Minibinder variants against YjbR protein

The target is YjbR protein.

Target sequence: MTSPGDVPSELLDRLRPICLALPEAYEEPAWVGVRWRIRQRTFAHVLTVDPDHQMAYARAAGTDEPVCVLTFRSPVDEVHALVAQGDPFFKPDWGADVLGMVVEEATDWDEVGELLTESYCLLAPKKLMAQVAAPAEQPAPGRPARA

Starting binder sequence: PSPEFRRALAAMLRDFEQLLRRLLASGASPEEIVESLARFLRANMDPFYITFDDEAEALEEEEEQ

In silico complex, binder last:
Amino acid sequence: MTSPGDVPSELLDRLRPICLALPEAYEEPAWVGVRWRIRQRTFAHVLTVDPDHQMAYARAAGTDEPVCVLTFRSPVDEVHALVAQGDPFFKPDWGADVLGMVVEEATDWDEVGELLTESYCLLAPKKLMAQVAAPAEQPAPGRPARA
Amino acid sequence: PSPEFRRALAAMLRDFEQLLRRLLASGASPEEIVESLARFLRANMDPFYITFDDEAEALEEEEEQ
């Protein structure tokens, strides 16, 4: 019998490279599951929902059985758009900019990477956010093309 | 406290009452009841920490000045 909130190692192996690549991000155990934080703010939290004791998660995710979920932050207009898409997204009811997602091995981890990077950038100090924007998406024009 | 926090707290209190009613109706022992309520409280703190982070302080100003 697994403890409530235990997360399969395969999912952690997907999430750790994404979260820990972000400047000064760190991992710690949550009360249930694992969370990744910048300063004193949590930008990603993964857990296996225990429907018998986590009725708010179970209700939000629409499940009466254990599932692994990832919660994170998103701009409110994007929250509305993603919730309107439906599965795997769901809306936790404890924060206007909090979004949830059911995760599994077949999850689109590139999409998760984009979502978690955005979550981090909503919460991080400006100087750290600037480091993410600079290295992540700027091919330099005029790079030597020939080796 | 924010309206979001008050709503989440009220929802948690309703879930807490529902769990307690189920435990009593099932004939759970006092030990089982206390253990389940303790697990419930632990399992339901994490959503509130996101709210606390937003309300407690702006983190960008806590780096060394």
């Amino acid at each position: 019998m697994t403890s409530p909130g235990d997360v399969p190692s395969e999912l952690l192996d997907r999430l750790r490279p994404i979260c820990l690549a972000l400047p000064e991000a760190y991992e710690e155990p949550a009360w249930v599951g694992v969370r990744w934080r910048i300063r004193q703010r949590t930008f990603a939290h993964v857990l296996t929902v225990d429907p018998d004791h986590q009725m708010a998660y179970a209700r939000a995710a629409g499940t009466d059985e254990p599932v692994c979920v990832l919660t994170f932050r998103s701009p409110v207009d994007e929250v509305h758009a993603l919730v309107a898409q439906g599965d795997p997204f769901f809306k936790p009811d404890w924060g206007a900019d909090v979004l949830g997602m059911v995760v599994e091995e077949a999850t689109d981890w590139d999409e998760v990477g984009e979502l978690l990077t955005e979550s981090y950038c909503l919460l991080a100090p400006k100087k750290l956010m600037a480091q993410v924007a600079a290295p992540a998406e700027q091919p330099a024009p005029g790079r030597p093309a020939r080796a | 406290p924010s309206p979001e926090f008050r709503r989440a707290l009220a929802a948690m209190l309703r879930d807490f009452e529902q769990l307690l009613r189920r435990l009593l109706a099932s004939g759970a022992s006092p030990e089982e009841i206390v253990e389940s309520l303790a697990r419930f409280l632990r399992a339901n703190m994490d959503p509130f920490y996101i709210t606390f982070d937003d309300e407690a302080e702006a983190l960008e100003e806590e780096e060394e000045q």

All structures and changes in binding described here are computed predictions, and none has been measured.

1. Ala11Phe, Asp15Lys, Tyr49His and Glu60Arg together are predicted to be harmful, so the starting design remains the baseline. In that design, binder Asp15 forms a salt bridge with target Arg59 and rests against Met55, while binder Tyr49 hydrogen-bonds to and lies against target Trp31. Lysine may repel Arg59, but the variant has no reliable pose and the cause cannot be isolated.

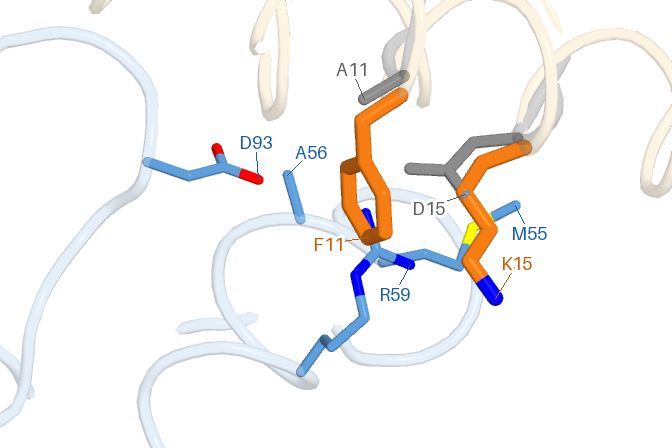
Asp15Lys and Ala11Phe are overlaid on the baseline pose near target Met55 and Arg59, with old side chains gray, new ones orange and target residues blue. These views use one predicted model apiece and draw its polar contacts as dashes; the text counts only contacts that most of the models share.

2. Asp46Gln, Pro47Leu, Asp54Glu and Glu63Asp come out neutral in the prediction and are not kept. Binder Gln46 still touches target Trp31 but gives up the aspartate's hydrogen bonds to the Trp31 and Val32 backbone. Binder Glu54 loses the salt bridges to target Arg41 and Arg73, along with an unfavorable approach to Asp97. Binder Leu47 reaches target Tyr57 as well as Trp94, which may offset the losses. Position 63 makes no lasting contact.

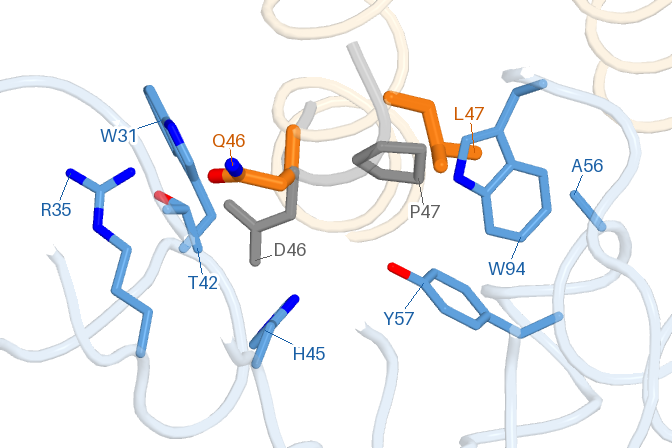
Asp46Gln and Pro47Leu are shown with target Trp31, His45, Tyr57 and Trp94.

3. Leu19Ile, Ser36Thr, Tyr49His and Asp54Glu are predicted to harm binding and are dropped. In the baseline, binder Leu19 and Ser36 only graze the target loop around His53, whereas Tyr49 engages target Trp31 and Asp54 pairs with target arginines. Tyr49His recurs from variant 1, but without a dependable pose or a separate test it remains only a suspect.

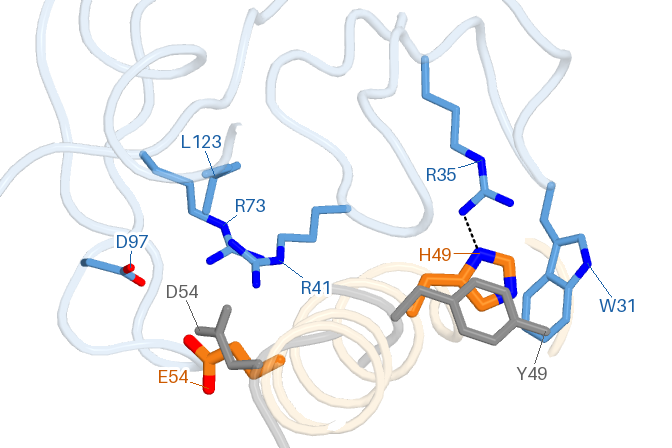
Asp54Glu and Tyr49His are shown with target Trp31, Arg35, Arg41 and Arg73.

4. Arg7Asp, Asp15Ala, Asp46Met and Tyr49Met give a harmful prediction, and the baseline stays. Binder Arg7 has no lasting target contact, but the other mutations remove polar groups that bond to target Arg59, Trp31 and Val32. Their combined loss could explain why the variant finds no convincing placement.

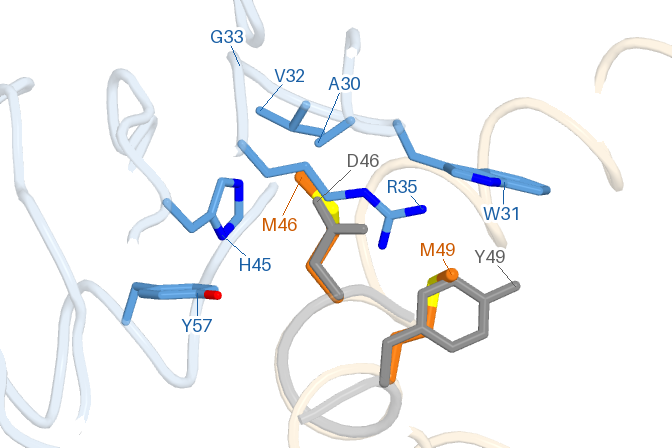
Asp46Met and Tyr49Met are shown with target Trp31, Val32, Arg35 and His45.

5. The set Glu4Arg, Asp15Asn, Leu19Lys and Ala43Arg is expected to be harmful and is discarded. Binder Asn15 lacks the charge that pairs with target Arg59, and Arg43 puts a long side chain where alanine sits against target Gln54. Either could matter, as could the new positive charges at binder positions 4 and 19, but the pose is too uncertain to tell.

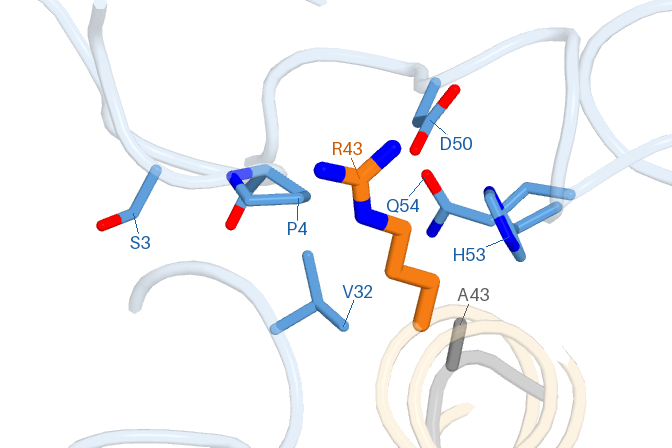
Ala43Arg is overlaid on the baseline pose near target Val32, His53 and Gln54.

6. Leu19Arg alone is predicted to be harmful and is not retained. Binder Leu19, in the first helix, only brushes target Asp52, His53 and Met55, yet the arginine variant has no reliable pose. Such light contacts do not explain the result. The leucine may help hold the binder's own helices together.

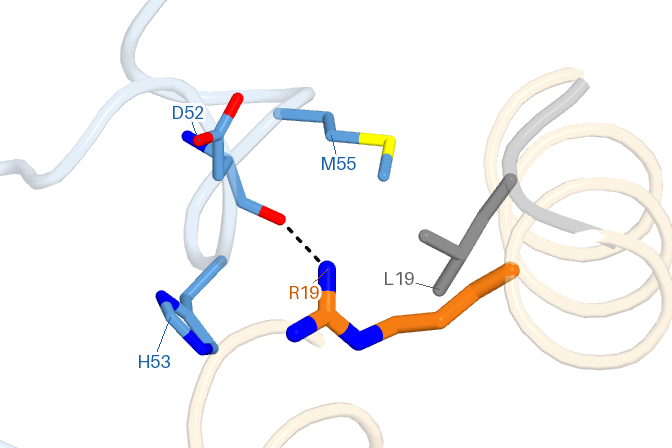
Leu19Arg is shown with target Asp52, His53 and Met55.

7. Tyr49Asp is predicted to be very helpful and becomes the baseline. In the second helix, binder Asp49 gives up the tyrosine's packing against target Trp31, still hydrogen-bonds to it, and adds a salt bridge to Arg35. Elsewhere, binder Arg39 gains a salt bridge to target Asp50, and Ala43 a backbone hydrogen bond to target Gln54. A short acidic side chain appears to suit this spot beside an arginine better than an aromatic ring does.

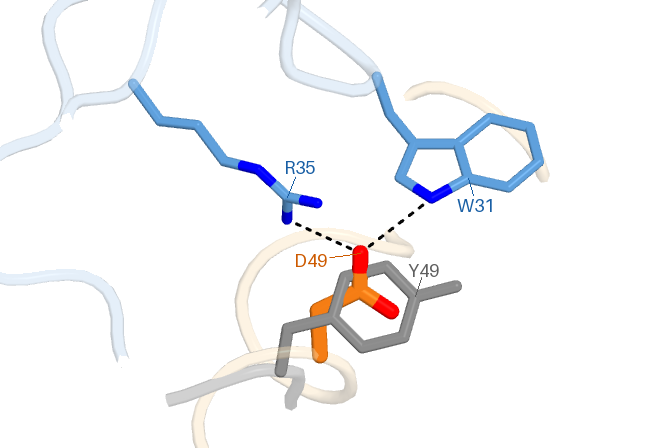
Tyr49Asp is shown with target Trp31 and Arg35.

8. Glu4Asp is computed to be harmless but brings no gain, so it is left out. Neither acid at binder position 4 holds a steady target contact, and the charge is conserved. A hydrogen bond appears between binder Glu57 and the backbone of target Gln40, without shifting the outcome.

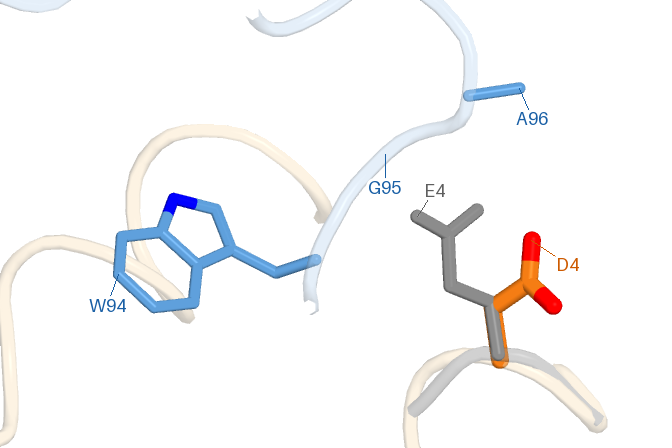
Glu4Asp is shown with target Trp94, Gly95 and Ala96.

9. For Arg39Leu, Phe40Ile, Ala43His and Glu61Asp, the predicted effect is very harmful, and the baseline holds. Binder Arg39, Phe40 and Ala43 together cover target His53, Gln54 and Met55, while Glu61 only skims target Arg41. The mutations remove the charge facing target Asp50, take away an aromatic ring and enlarge a small residue. No dependable pose remains to separate these effects.

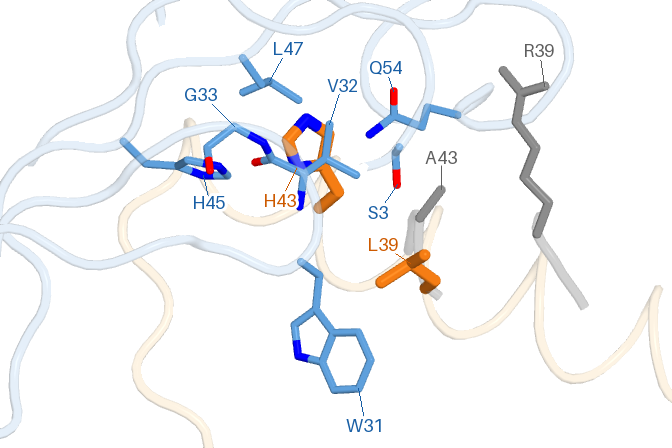
Ala43His and Arg39Leu are overlaid on the baseline pose near target Val32, His45 and Gln54.

10. Arg22Phe is modelled as harmful and is set aside. Binder Arg22 hydrogen-bonds to the backbone of target Asp52, which phenylalanine's side chain cannot do, and the ring finds no lasting contact in exchange. The salt bridge from binder Arg39 to target Asp50 also disappears, suggesting that Arg22 helps steady this edge of the interface.

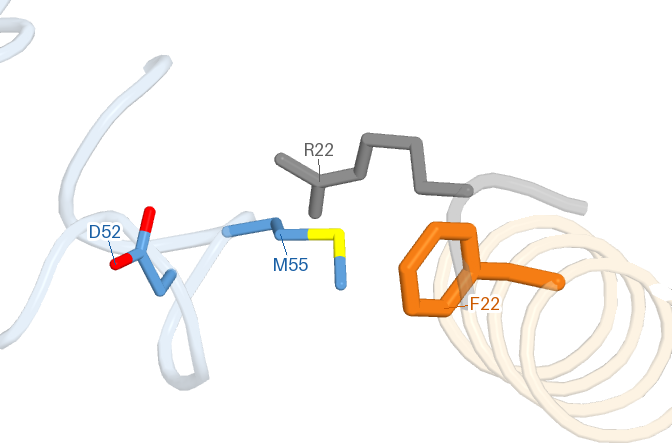
Arg22Phe is shown with target Asp52 and Met55.

11. Asp46Trp is predicted to do considerable harm and is not kept. Binder Asp46 nestles against target Trp31 and His45 and accepts hydrogen bonds from the backbone of Trp31 and Val32. Tryptophan cannot accept those bonds and is probably too bulky for the site, leaving no credible pose.

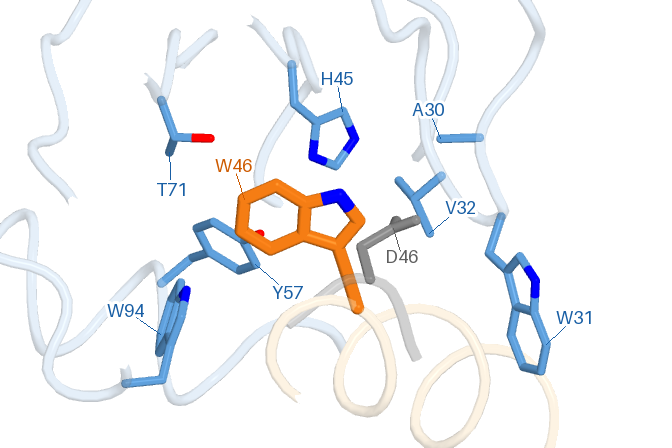
Asp46Trp is shown with target Trp31, Val32, His45 and Tyr57.

12. Asp15Met, Arg22Phe, Arg39Met and Phe40Ile are together expected to be very harmful, leaving the baseline unchanged. Nonpolar side chains replace the binder's links to target Arg59, Asp52 and Asp50, and the ring against target His53 and Met55 is removed. The pose becomes unreliable. Arg22Phe is unfavorable by itself, and the larger penalty here suggests that the others add to it.

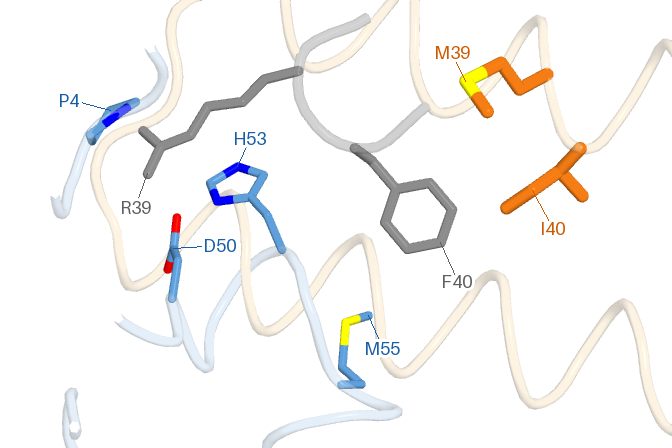
Arg39Met and Phe40Ile are overlaid on the baseline pose near target Asp50, His53 and Met55.

13. A very harmful prediction follows Asp15Asn, Leu19Val, Arg22Gln and Ser36Leu, and none is carried forward. Binder positions 15 and 22 lose their charges, position 19 shrinks, and position 36 loses the hydroxyl that hydrogen-bonds to target His53 in this baseline. All face the same stretch of the target, but with no trustworthy pose their shares are unknown.

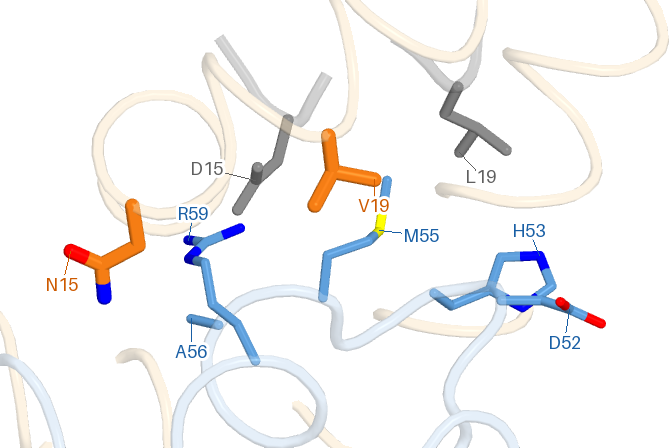
Asp15Asn and Leu19Val are overlaid on the baseline pose near target Asp52, His53, Met55 and Arg59.

14. Asp54Gln is predicted to be harmful, so the aspartate stays. In the binder's loop, Asp54 forms salt bridges with target Arg41 and Arg73, whereas glutamine only leans on Arg73 and hydrogen-bonds to target Asp97. Binder Arg39 also loses target Asp50, and binder Asp53 loses target Gln40. Negative charge seems useful here, although variant 2 tolerates losing these salt bridges alongside other changes.

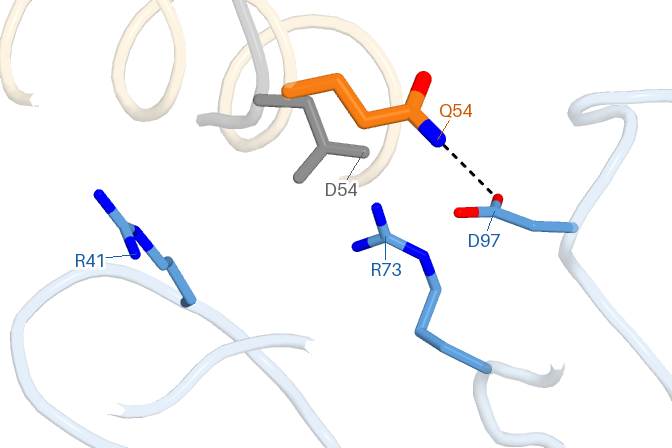
Asp54Gln is shown with target Arg41, Arg73 and Asp97.

15. Asp46His proves very harmful in the prediction and is dropped. As with tryptophan, no reliable pose forms once a ring replaces the binder carboxylate beside the backbone of target Trp31 and Val32. Since flexible glutamine is tolerated in variant 2 without those hydrogen bonds, shape probably matters as well as bonding.

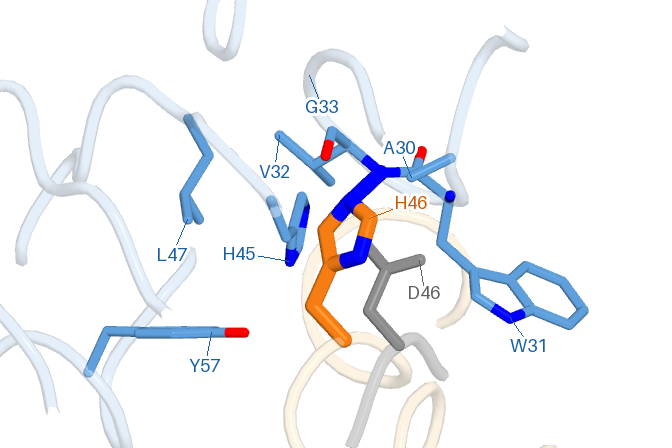
Asp46His is shown with target Trp31, Val32 and His45.

16. Asp15Ile is computed to be very harmful, and the baseline stands. Isoleucine might still touch target Met55, but it cannot form a salt bridge with Arg59, and the variant has no dependable placement. This single mutation suggests that the acid at binder position 15 matters, consistent with every earlier substitution there.

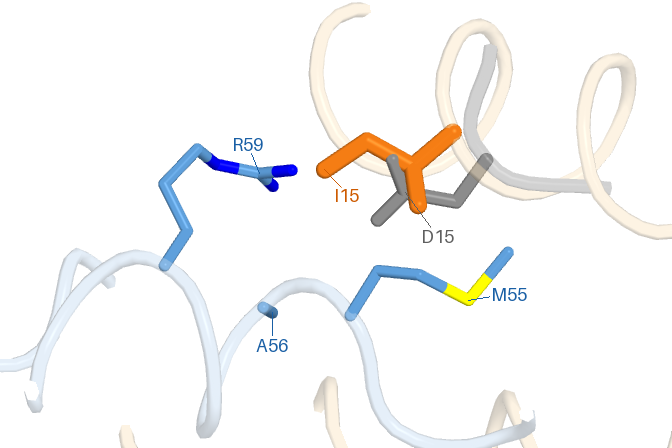
Asp15Ile is overlaid on the baseline pose near target Met55, Ala56 and Arg59.

17. Pro47Ile is predicted to be helpful and joins Tyr49Asp in the baseline. Binder Ile47 lies against target Tyr57 and Trp94, as the proline does by this stage. New contacts arise in the first helix, where binder Glu4 meets target Trp94 and Gly95, and Ala8 meets Trp94. Isoleucine may fit the aromatic patch better, or removing proline may let the second helix settle differently.

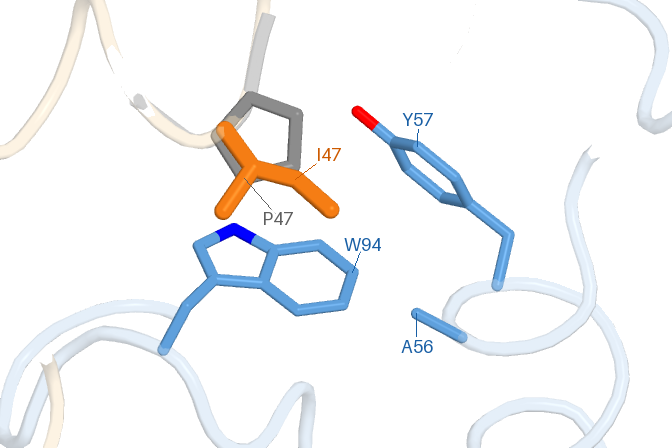
Pro47Ile is shown with target Ala56, Tyr57 and Trp94.

18. Ser36His, Ala43Gly, Ile50Asn and Asp53Glu together are predicted to be helpful and are adopted. Binder His36 keeps the hydrogen bond to target His53 and adds packing, while Gly43 makes a backbone hydrogen bond to target Gln54 in place of alanine's packing. Binder Ile50 only skims the target, whereas Asn50 hydrogen-bonds to target Arg35, Thr42 and His45 and makes a backbone hydrogen bond with Arg73. Binder Glu53 retains the salt bridge to target Arg37 and adds hydrogen bonds to Thr42. Binder Asp46 gains target Ala30 and Thr51 gains Trp94, but Glu4 leaves Trp94, Phe40 leaves target His53, and Asp49 loses its salt bridge to Arg35. The richer polar network plausibly outweighs these losses, though no mutation can be credited alone.

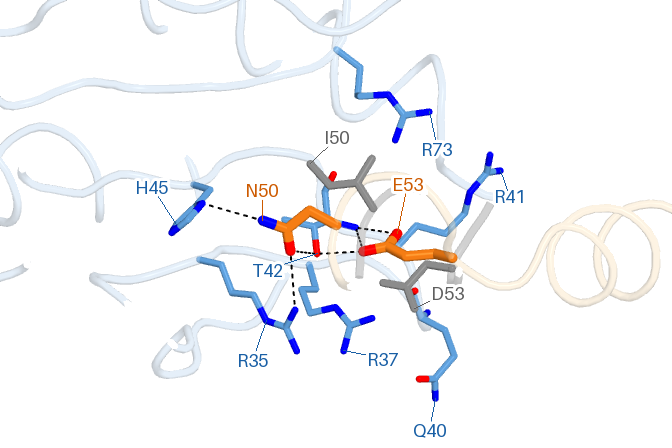
Asp53Glu and Ile50Asn are shown with target Arg35, Arg37, Thr42, His45 and Arg73.

Variant 18 is the best design overall, carrying Ser36His, Ala43Gly, Pro47Ile, Tyr49Asp, Ile50Asn and Asp53Glu. Its predicted binding is far better than that of the starting design, and its interface is modelled with confidence.

Final binder sequence: PSPEFRRALAAMLRDFEQLLRRLLASGASPEEIVEHLARFLRGNMDIFDNTFEDEAEALEEEEEQ

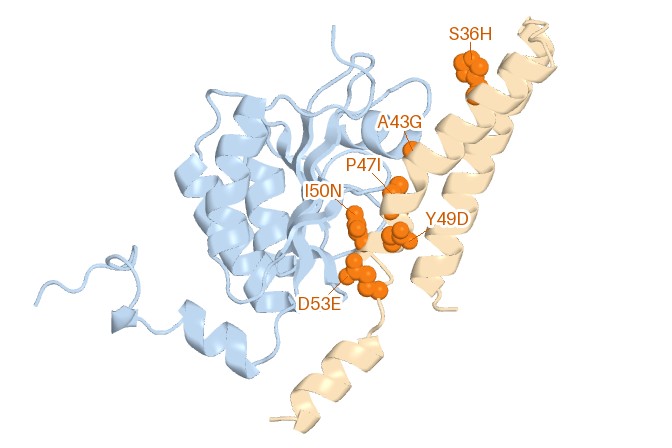
The whole final complex is shown with the target pale blue, the binder pale orange and the side chains that differ from the start as orange spheres.

The predictions favor a binder whose second helix carries most of the interface. Target Trp31 and Val32 suit a compact acid at binder position 46, with binder Arg42 and Met45 lying against Trp31. Aspartate at binder position 49, near target Trp31 and Arg35, gives the largest predicted gain, and an aliphatic side chain such as isoleucine at 47 suits target Tyr57 and Trp94. In the first helix, the predictions favor Asp15 opposite target Arg59, along with Leu19 and Arg22.

With less certainty, because they arrive together, the models favor binder Asn50 and Glu53 against the polar target strands bearing Arg35, Arg37, Thr42 and His45, and binder His36 and Gly43 beside target His53 and Gln54. Binder Arg39, Phe40 and Asn44 complete the contact with target His53 and Met55. Binder Asp54 is preferred to glutamine, although it is not among the final design's steady contacts.

The predictions argue against rings at binder position 46, losing the acid at 15, arginine at 19, phenylalanine at 22, and stripping several polar contacts at once.